Edits to a minibinder against the Handroanthus impetiginosus S-protein homolog

The target was the S-protein homolog from Handroanthus impetiginosus, or possibly one domain of it.

Target sequence: MAHILKKSVLFFLLYQFFFLQPMAKKCFLTDRFEVHVLNALPPNSPPLFAHCASGDDDLGNRTLSYPNQEFHWSFCESILHNTFFFCTLSWGPKHTYLIAYKSGWNSKCPSFVCTFAAKTDGIYFSGEIPVALKKVINW

Starting binder sequence: NREEEEMIEALIERLKKRNKRFDKMMKELKSMGSSEENKEQFEELMEEFKESMEENEEIIKELEELL

Computed backbone of the complex, before any changes:
Amino acid sequence: MAHILKKSVLFFLLYQFFFLQPMAKKCFLTDRFEVHVLNALPPNSPPLFAHCASGDDDLGNRTLSYPNQEFHWSFCESILHNTFFFCTLSWGPKHTYLIAYKSGWNSKCPSFVCTFAAKTDGIYFSGEIPVALKKVINW
Amino acid sequence: NREEEEMIEALIERLKKRNKRFDKMMKELKSMGSSEENKEQFEELMEEFKESMEENEEIIKELEELL
């Protein structure tokens, strides 16, 4: 009994340790998600600046200067359901905040790929492949 | 055993460090300010930070009971 309970606790802790390192290529017992941030602005627009992070990882400042430029990252969902990524997005004088992923987004991203695209009028989102963008944020 | 306790302690420390980073990021974002156009997104993000920190505090308490 006590040995089995200790194994369950150890398994849970090891799982949490591995999933607090979100750049892993393989996931242990949970789903792997991928998030994309895409410049869908017209040619000759100002650059799109993005800064994305979680509690454990800072993905750095990204400059997306050209139409169809993007960056993405992948991570393993935490078994503790405590995964959260956010971004700040800037385009010329426009500035907004974005929840880029949080635990439970299997429902929003059934493909396990979440795509955000910046357009002139706002931010668009798709959780499907092929992408089917719908507006979620006004600039 | 002692190895398991060390792993629990390390996870607690990681969650505490995570909450310190969340608090720092909230302060930095508040200093940048918000506009009428992005106020809803700003407030939603601030609420998400608070909820995430509270969840981690609850997990920390549960882990501390195993020690």
């Amino acid at each position: 009994m006590a040995h089995i309970l200790k194994k369950s606790v150890l398994f849970f802790l090891l799982y949490q340790f591995f999933f607090l390192q979100p750049m892993a290529k393989k996931c242990f017992l949970t789903d792997r998600f991928e998030v994309h941030v895409l410049n869908a602005l017209p040619p000759n627009s100002p650059p799109l600046f993005a800064h994305c992070a979680s509690g454990d990882d800072d993905l750095g400042n990204r400059t997306l200067s050209y139409p169809n430029q993007e960056f993405h990252w992948s991570f393993c969902e935490s078994i503790l359901h405590n995964t959260f990524f956010f971004c700040t997005l800037s385009w010329g004088p426009k500035h907004t905040y974005l929840i880029a992923y949080k635990s439970g987004w299997n429902s929003k991203c059934p493909s396990f790929v979440c795509t955000f695209a910046a357009k002139t009028d706002g931010i668009y989102f798709s959780g499907e492949i092929p992408v089917a963008l719908k507006k979620v944020i006004n600039w | 055993n002692r190895e398991e306790e060390e792993m629990i302690e390390a996870l607690i420390e990681r969650l505490k460090k995570r909450n310190k980073r969340f608090d720092k990021m909230m302060k930095e974002l508040k200093s940048m300010g918000s506009s009428e156009e992005n106020k809803e997104q700003f407030e939603e993000l601030m609420e998400e930070f608070k909820e995430s920190m509270e969840e981690n505090e609850e997990i920390i308490k549960e882990l501390e009971e195993l020690l």

All structures and binding effects here were computed, and none was measured in an experiment.

Round 1 made the edits M7I/L29E/M32R in the binder's first helix, and together they were predicted to be harmful. Met7 had rested against target Leu14, whereas the shorter, branched Ile7 found no lasting partner. Glu29 kept the packing of Leu29 against target Tyr97 and added a hydrogen bond to it, while Arg32 gave up a faint contact with target His95. Elsewhere, hydrogen bonds were lost between binder Arg18 and target Asn82, and between the binder's Gly33 backbone and target Tyr97. No single edit could be blamed. The starting design remained the parent, the best design so far and the basis for the next edit.

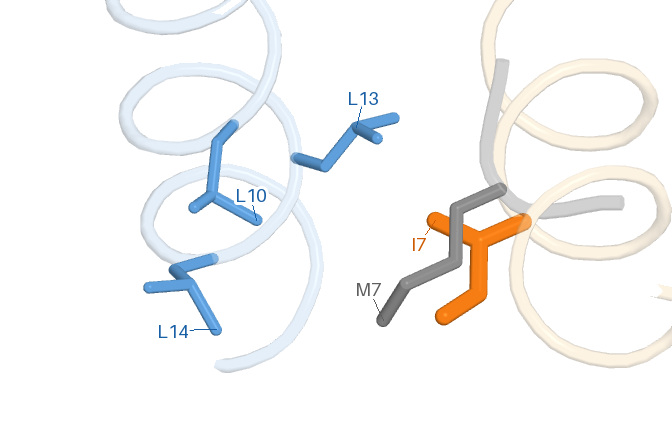
The M7I edit with target Leu10, Leu13 and Leu14, showing the old side chain in gray, the new one in orange and target residues in blue. Dashes in these pictures mark polar contacts in a single prediction; the text follows the consensus of the predictions, so the two can differ.

In round 2, N56Y in the second helix was disfavored by the calculation. Asn56 had made a hydrogen bond to target Asn82. The tyrosine lay against that residue and bonded to its backbone instead, and binder Phe22 picked up target Ser54. A small amide may suit this polar spot better than a bulky ring. The parent was kept.

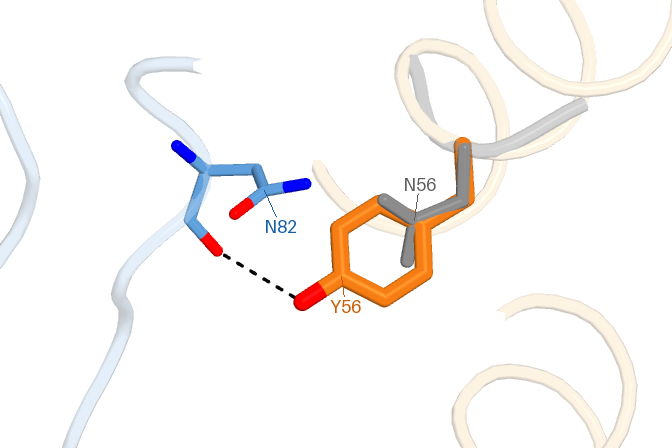
The N56Y edit beside target Asn82.

Round 3 tried E44Y, also in the second helix, which was predicted to diminish binding. Both glutamate and tyrosine leaned on target Ile99, and binder Met7 gained a contact with target Tyr15, so the contacts did not explain the decline. The edit was dropped.

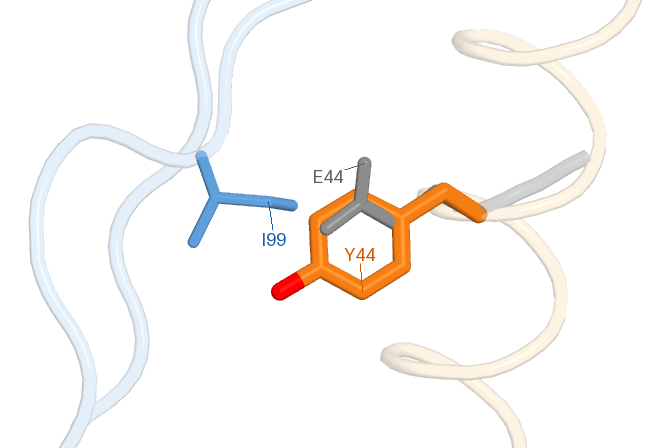
The E44Y edit beside target Ile99.

L66I, near the end of the second helix, was predicted to be neutral in round 4. Leu66 had no stable contact with the target, while isoleucine reached target Leu5 and Leu10, and binder Met7 gained target Phe18. This extra hydrophobic contact with the target's N-terminal segment apparently added little, and the parent stayed.

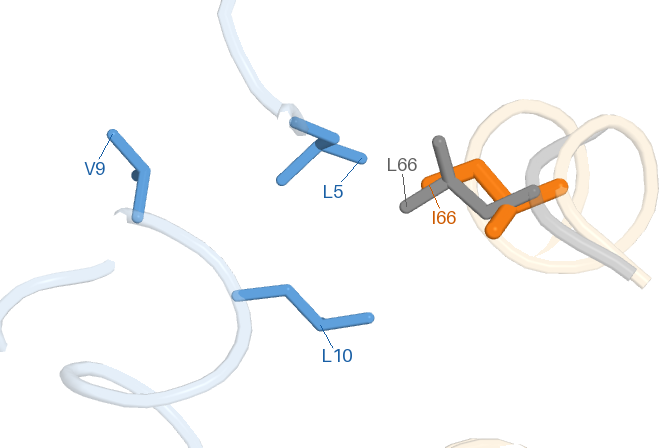
The L66I edit with target Leu5, Val9 and Leu10.

Round 5 placed E37L in the loop between the binder's helices, where it was predicted to be harmless. Glu37 had only grazed target Lys94, Asn138 and Trp139, and the leucine settled against target His95. The backbone hydrogen bond to target Tyr97 passed from binder Gly33 to Ser34, and binder Asn38 met target Thr96. The loop seemed to have traded one arrangement for a comparable one, and the edit was not kept.

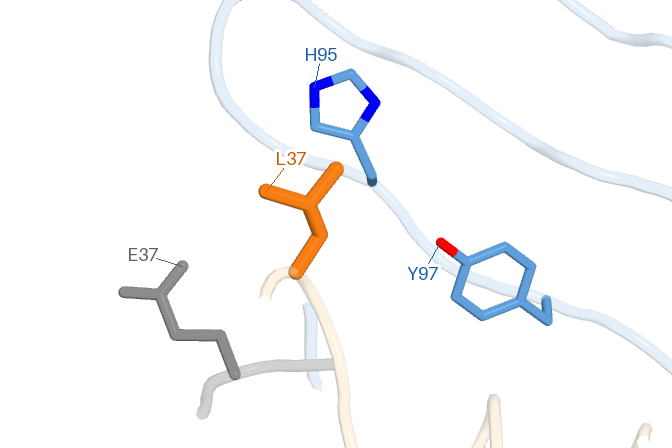
The E37L edit with target His95 and Tyr97, with the old binder superimposed on the new pose.

With I59H in round 6, predicted binding was about the same as the parent's. Ile59, in the second helix, had sat against target Leu80. Histidine preserved that contact and added a hydrogen bond to the Leu80 backbone. The cost of taking a polar ring out of water may have offset the new bond. The parent retained Ile59.

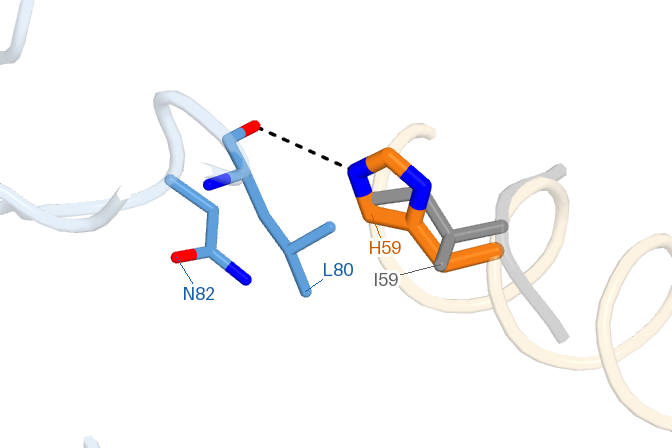
The I59H edit with target Leu80 and Asn82.

In round 7, the calculation neither favored nor disfavored E4I, near the start of the first helix. Glu4 had lacked a consistent partner, and isoleucine made a hydrophobic contact with target Leu14. As in round 4, more packing against the target's N-terminal segment brought no clear gain, and the parent was unchanged.

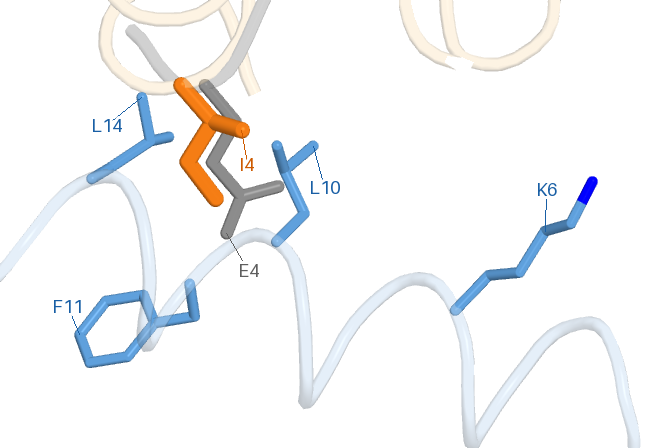
The E4I edit with target Lys6, Leu10, Phe11 and Leu14.

Round 8 tried R18Q in the first helix, which was predicted to boost binding. Arg18 had lain against target Gly55, formed a salt bridge with Asp56 and made hydrogen bonds to the side chain and backbone of Asn82. Gln18 fitted against target Gly55 and Asp56 and made hydrogen bonds to Asp56 and Asn82. Nearby, binder Arg21 exchanged its salt bridge with target Asp56 for a bond to that residue's backbone, and binder Leu11 lost contact with target Phe17.

The design thus advanced while giving up salt bridges. One reading is that a shorter amide, able both to donate and to accept hydrogen bonds, fitted between these target loops better than a long, charged side chain. The R18Q design became the parent.

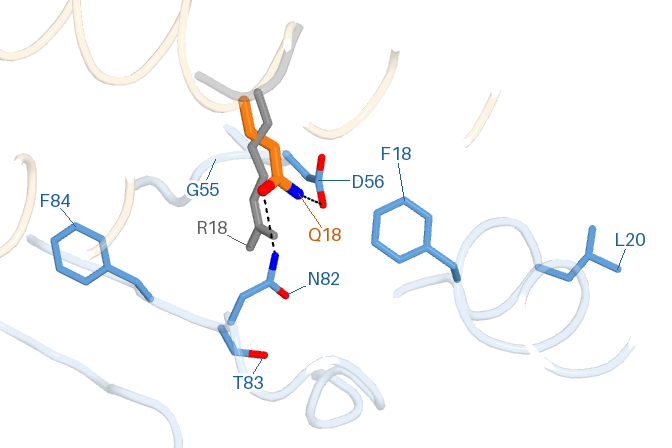
The R18Q edit with nearby target residues, including Gly55, Asp56, Asn82 and Phe84.

R14W, a turn earlier in the same helix, was predicted to be neutral in round 9. Arg14 had formed a salt bridge with target Asp56, lain along Phe18 and Phe19, and bonded to the Phe18 backbone. Tryptophan touched target Phe17, Phe18 and Asp56 and made a hydrogen bond to the aspartate, while binder Leu11 gained target Leu14. Both side chains combine a broad surface with a hydrogen bond donor, which may be why they served about equally. The parent kept Arg14.

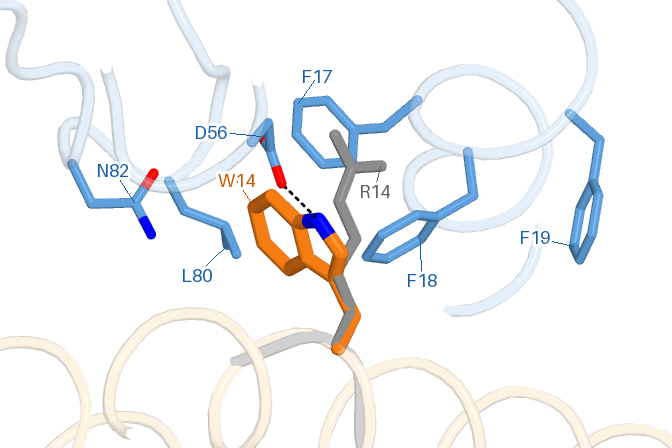
The R14W edit with nearby target residues, including Phe17, Phe18, Phe19 and Asp56.

Round 10 introduced M25E in the first helix, and predicted binding hardly moved. Glutamate lay against target Phe86 as methionine had, presumably through its nonpolar stem. Binder Phe22 also reached target Phe86, and binder Glu4 lost a contact with target Phe11. Position 25 did not appear to need a hydrophobic side chain, but the edit was not carried forward.

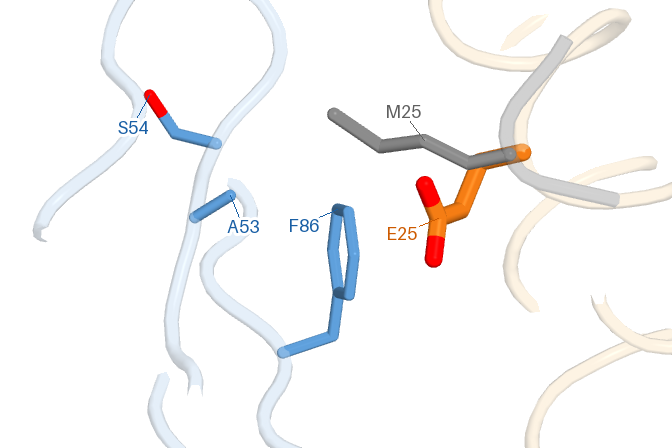
The M25E edit with target Ala53, Ser54 and Phe86.

In round 11, M25S/G33H/N38A was predicted to be beneficial. Ser25, in the first helix, still touched target Phe86. In the binder's loop, Gly33 had offered target Tyr97 only a backbone hydrogen bond, whereas His33 both bonded to the tyrosine and packed against it. Ala38 lost the bond from Asn38 to the backbone of target His95, but kept contact with Tyr97 and added Thr96. Binder Glu37 also came to rest against target His95.

A closer fit of the loop around target Tyr97 is a plausible reason, although none of these edits was tested alone. All three joined R18Q in the new parent.

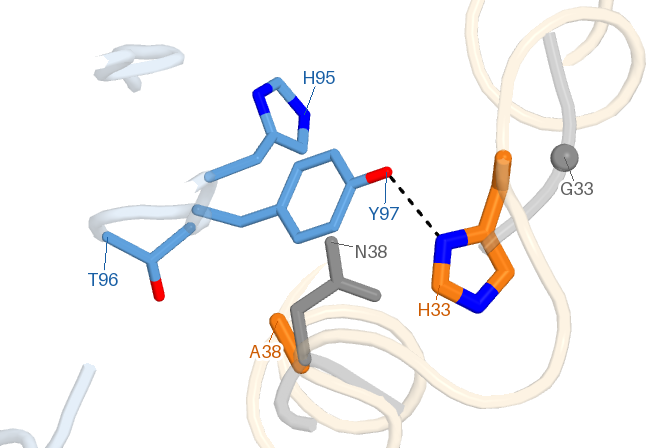
The N38A and G33H edits with target His95, Thr96 and Tyr97.

Round 12 combined F22Y/E48G/E55K, a set predicted to be harmless. In the first helix, Tyr22 kept the contacts of Phe22 with target Gly55 and Phe84, added Phe86 and bonded to the Gly55 backbone. In the second, Gly48 lost the glutamate's salt bridge with target Lys102 and most of its contact with Phe84 and Ile99. Lys55 only brushed the target loop around His81, much as Glu55 had. Binder Ser52 gained target Phe84, while binder Glu44 lost target Ile99. The edits could have offset one another or each mattered little, and the parent stayed.

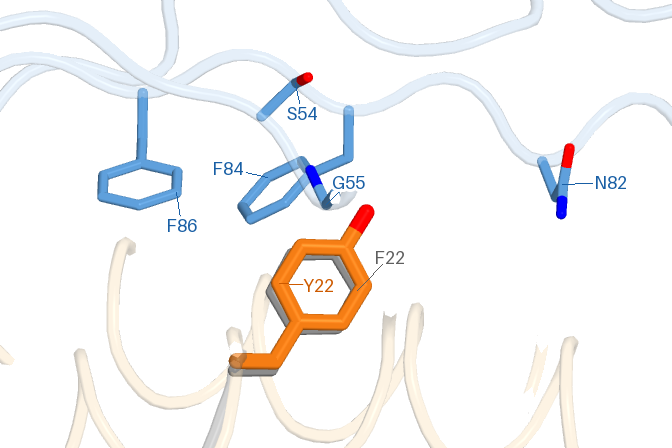
The F22Y edit with target Ser54, Gly55, Asn82, Phe84 and Phe86.

For L63F in round 13, the calculation showed no real preference. Leu63, late in the second helix, had made no persistent contact, and the larger phenylalanine reached target Leu10 and Leu80. Added hydrophobic contact at this end of the binder again seemed to count for little, and the edit was set aside.

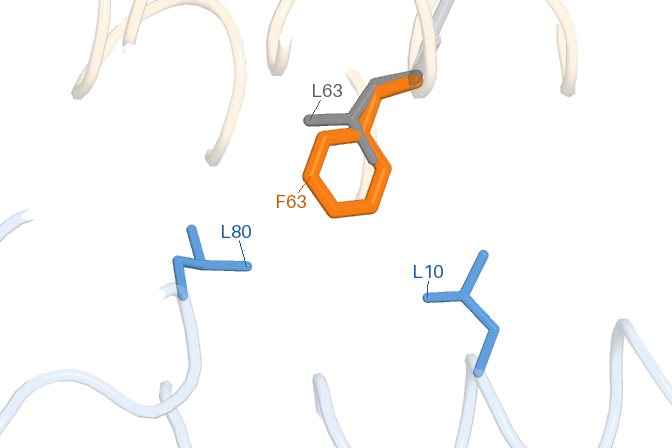
The L63F edit with target Leu10 and Leu80.

Round 14 tested F22Y alone, and it was predicted to be neutral. The ring again held target Gly55 and Phe84 and extended to Phe86, this time without the hydrogen bond. Binder Ser52 gained target Phe84, and binder Glu37 lost target His95. The hydroxyl appeared to add little to what the aromatic ring already did, and Phe22 remained in the parent.

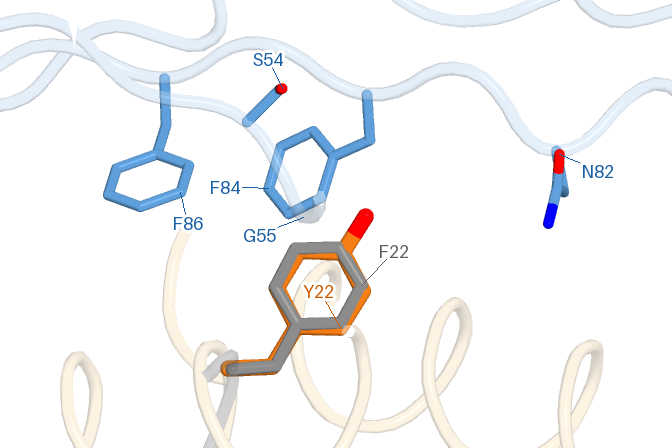
The single F22Y edit with target Ser54, Gly55, Asn82, Phe84 and Phe86.

E48G on its own, in round 15, was predicted to be harmless. Glu48 had lain across target Phe84, Ile99 and Lys102, forming a salt bridge with the lysine, and glycine left only a slight touch on Phe84. Binder Glu44 lost target Ile99, while binder Phe22 and Ser52 gained target Ser54 and Phe84, respectively. The salt bridge seemed dispensable, perhaps because water competes for such charges or because the new contacts compensated. The parent was retained.

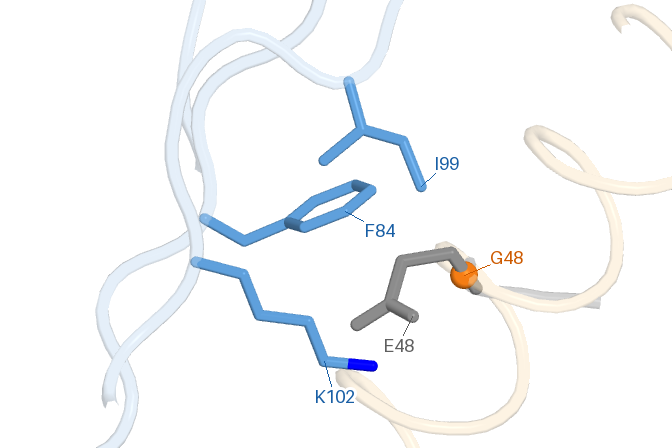
The E48G edit with target Phe84, Ile99 and Lys102.

Round 16 made the edits E4P/F42N/F49Y, and predicted binding was far weaker. In the parent, Glu4 had only skimmed target Lys7, but in the second helix Phe42 had pressed against target Tyr97, and Phe49 against Phe84 and Phe86. The variant could not be placed reliably on the target, so its contacts were unknown. Proline can disturb a helix, asparagine removes an aromatic surface, and tyrosine may force a hydroxyl into a nonpolar patch. Any of these could have contributed, and the set was discarded.

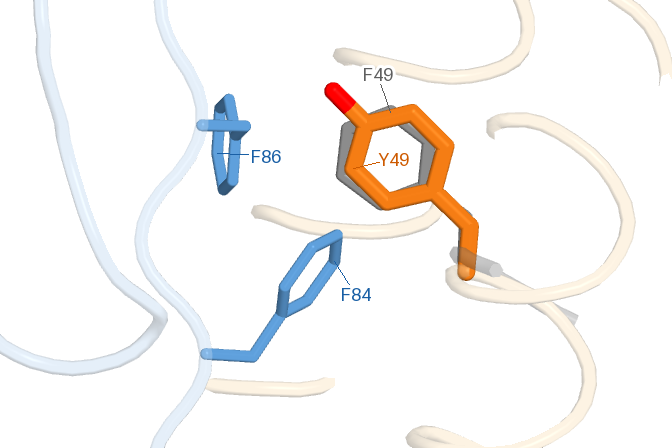
The F49Y edit with target Phe84 and Phe86.

In round 17, E55K alone left predicted binding essentially unchanged. Glu55 had been at the edge of contact with target His81, while lysine bonded to the His81 backbone and lay against target Asn82. The position seemed to tolerate either charge, in line with round 12, and the parent kept glutamate.

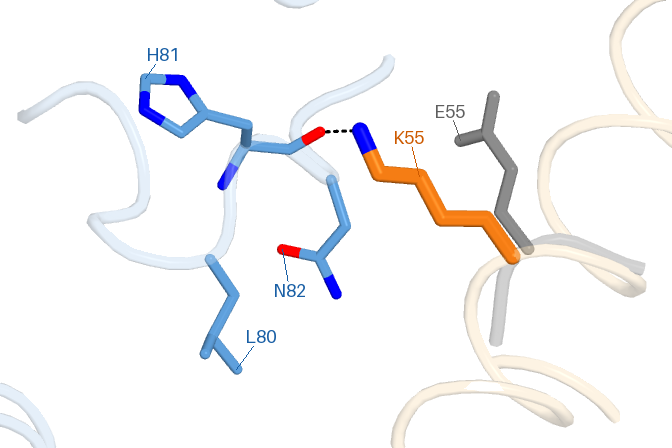
The E55K edit with target Leu80, His81 and Asn82.

Round 18 tried S52I in the second helix, which was predicted to be neutral. Serine had scarcely reached target Phe84, whereas isoleucine packed against both Asn82 and Phe84. Binder Phe22 gained target Ser54 and Phe86, and binder Glu37 lost target His95. There was apparently room for a larger side chain but little reward for it, and the edit was not adopted.

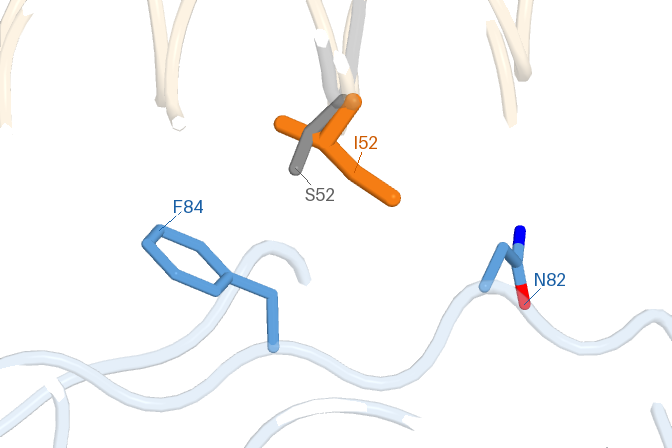
The S52I edit with target Asn82 and Phe84.

The best design overall was the parent from round 11, carrying R18Q/M25S/G33H/N38A. The calculation favored it over the starting design, and its interface was modelled with confidence.

Final binder sequence: NREEEEMIEALIERLKKQNKRFDKSMKELKSMHSSEEAKEQFEELMEEFKESMEENEEIIKELEELL

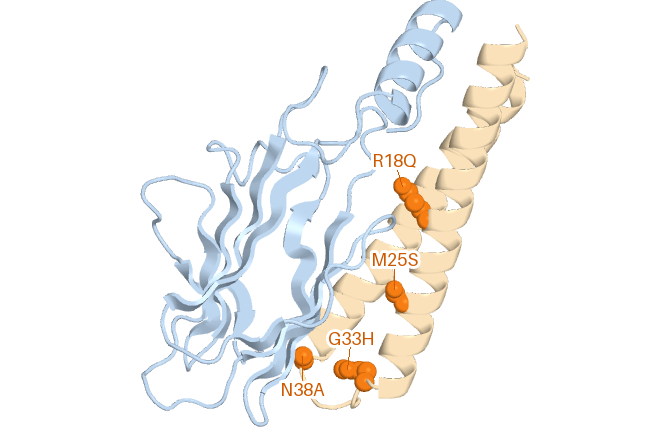
The whole final complex, with the target in pale blue, the binder in pale orange and side chains that differ from the start as orange spheres.

Taken together, the predictions favored a binder that covered target Phe84, Phe86 and Tyr97 with aromatic and aliphatic side chains, supplied here by Phe22, Phe42, Leu45 and Phe49. At the polar patch formed by target Gly55, Asp56 and Asn82, they preferred neutral amides, with glutamine over arginine at binder position 18 and asparagine over tyrosine at 56. They also favored binder His33 and Ala38 around target Tyr97, as a set with Ser25. Binder Met7, Leu11 and Ile59 provided further hydrophobic contact with the target's N-terminal helix and Leu80.

The predictions gave no clear reward for extra hydrophobic contact from binder positions 4, 37, 52, 63 or 66, and they tolerated quite different side chains at 14, 25, 48, 55 and 59. They argued for avoiding tyrosine at 44 or 56, the M7I/L29E/M32R combination and, most strongly, the combination that put proline at position 4 while making Phe42 and Phe49 more polar.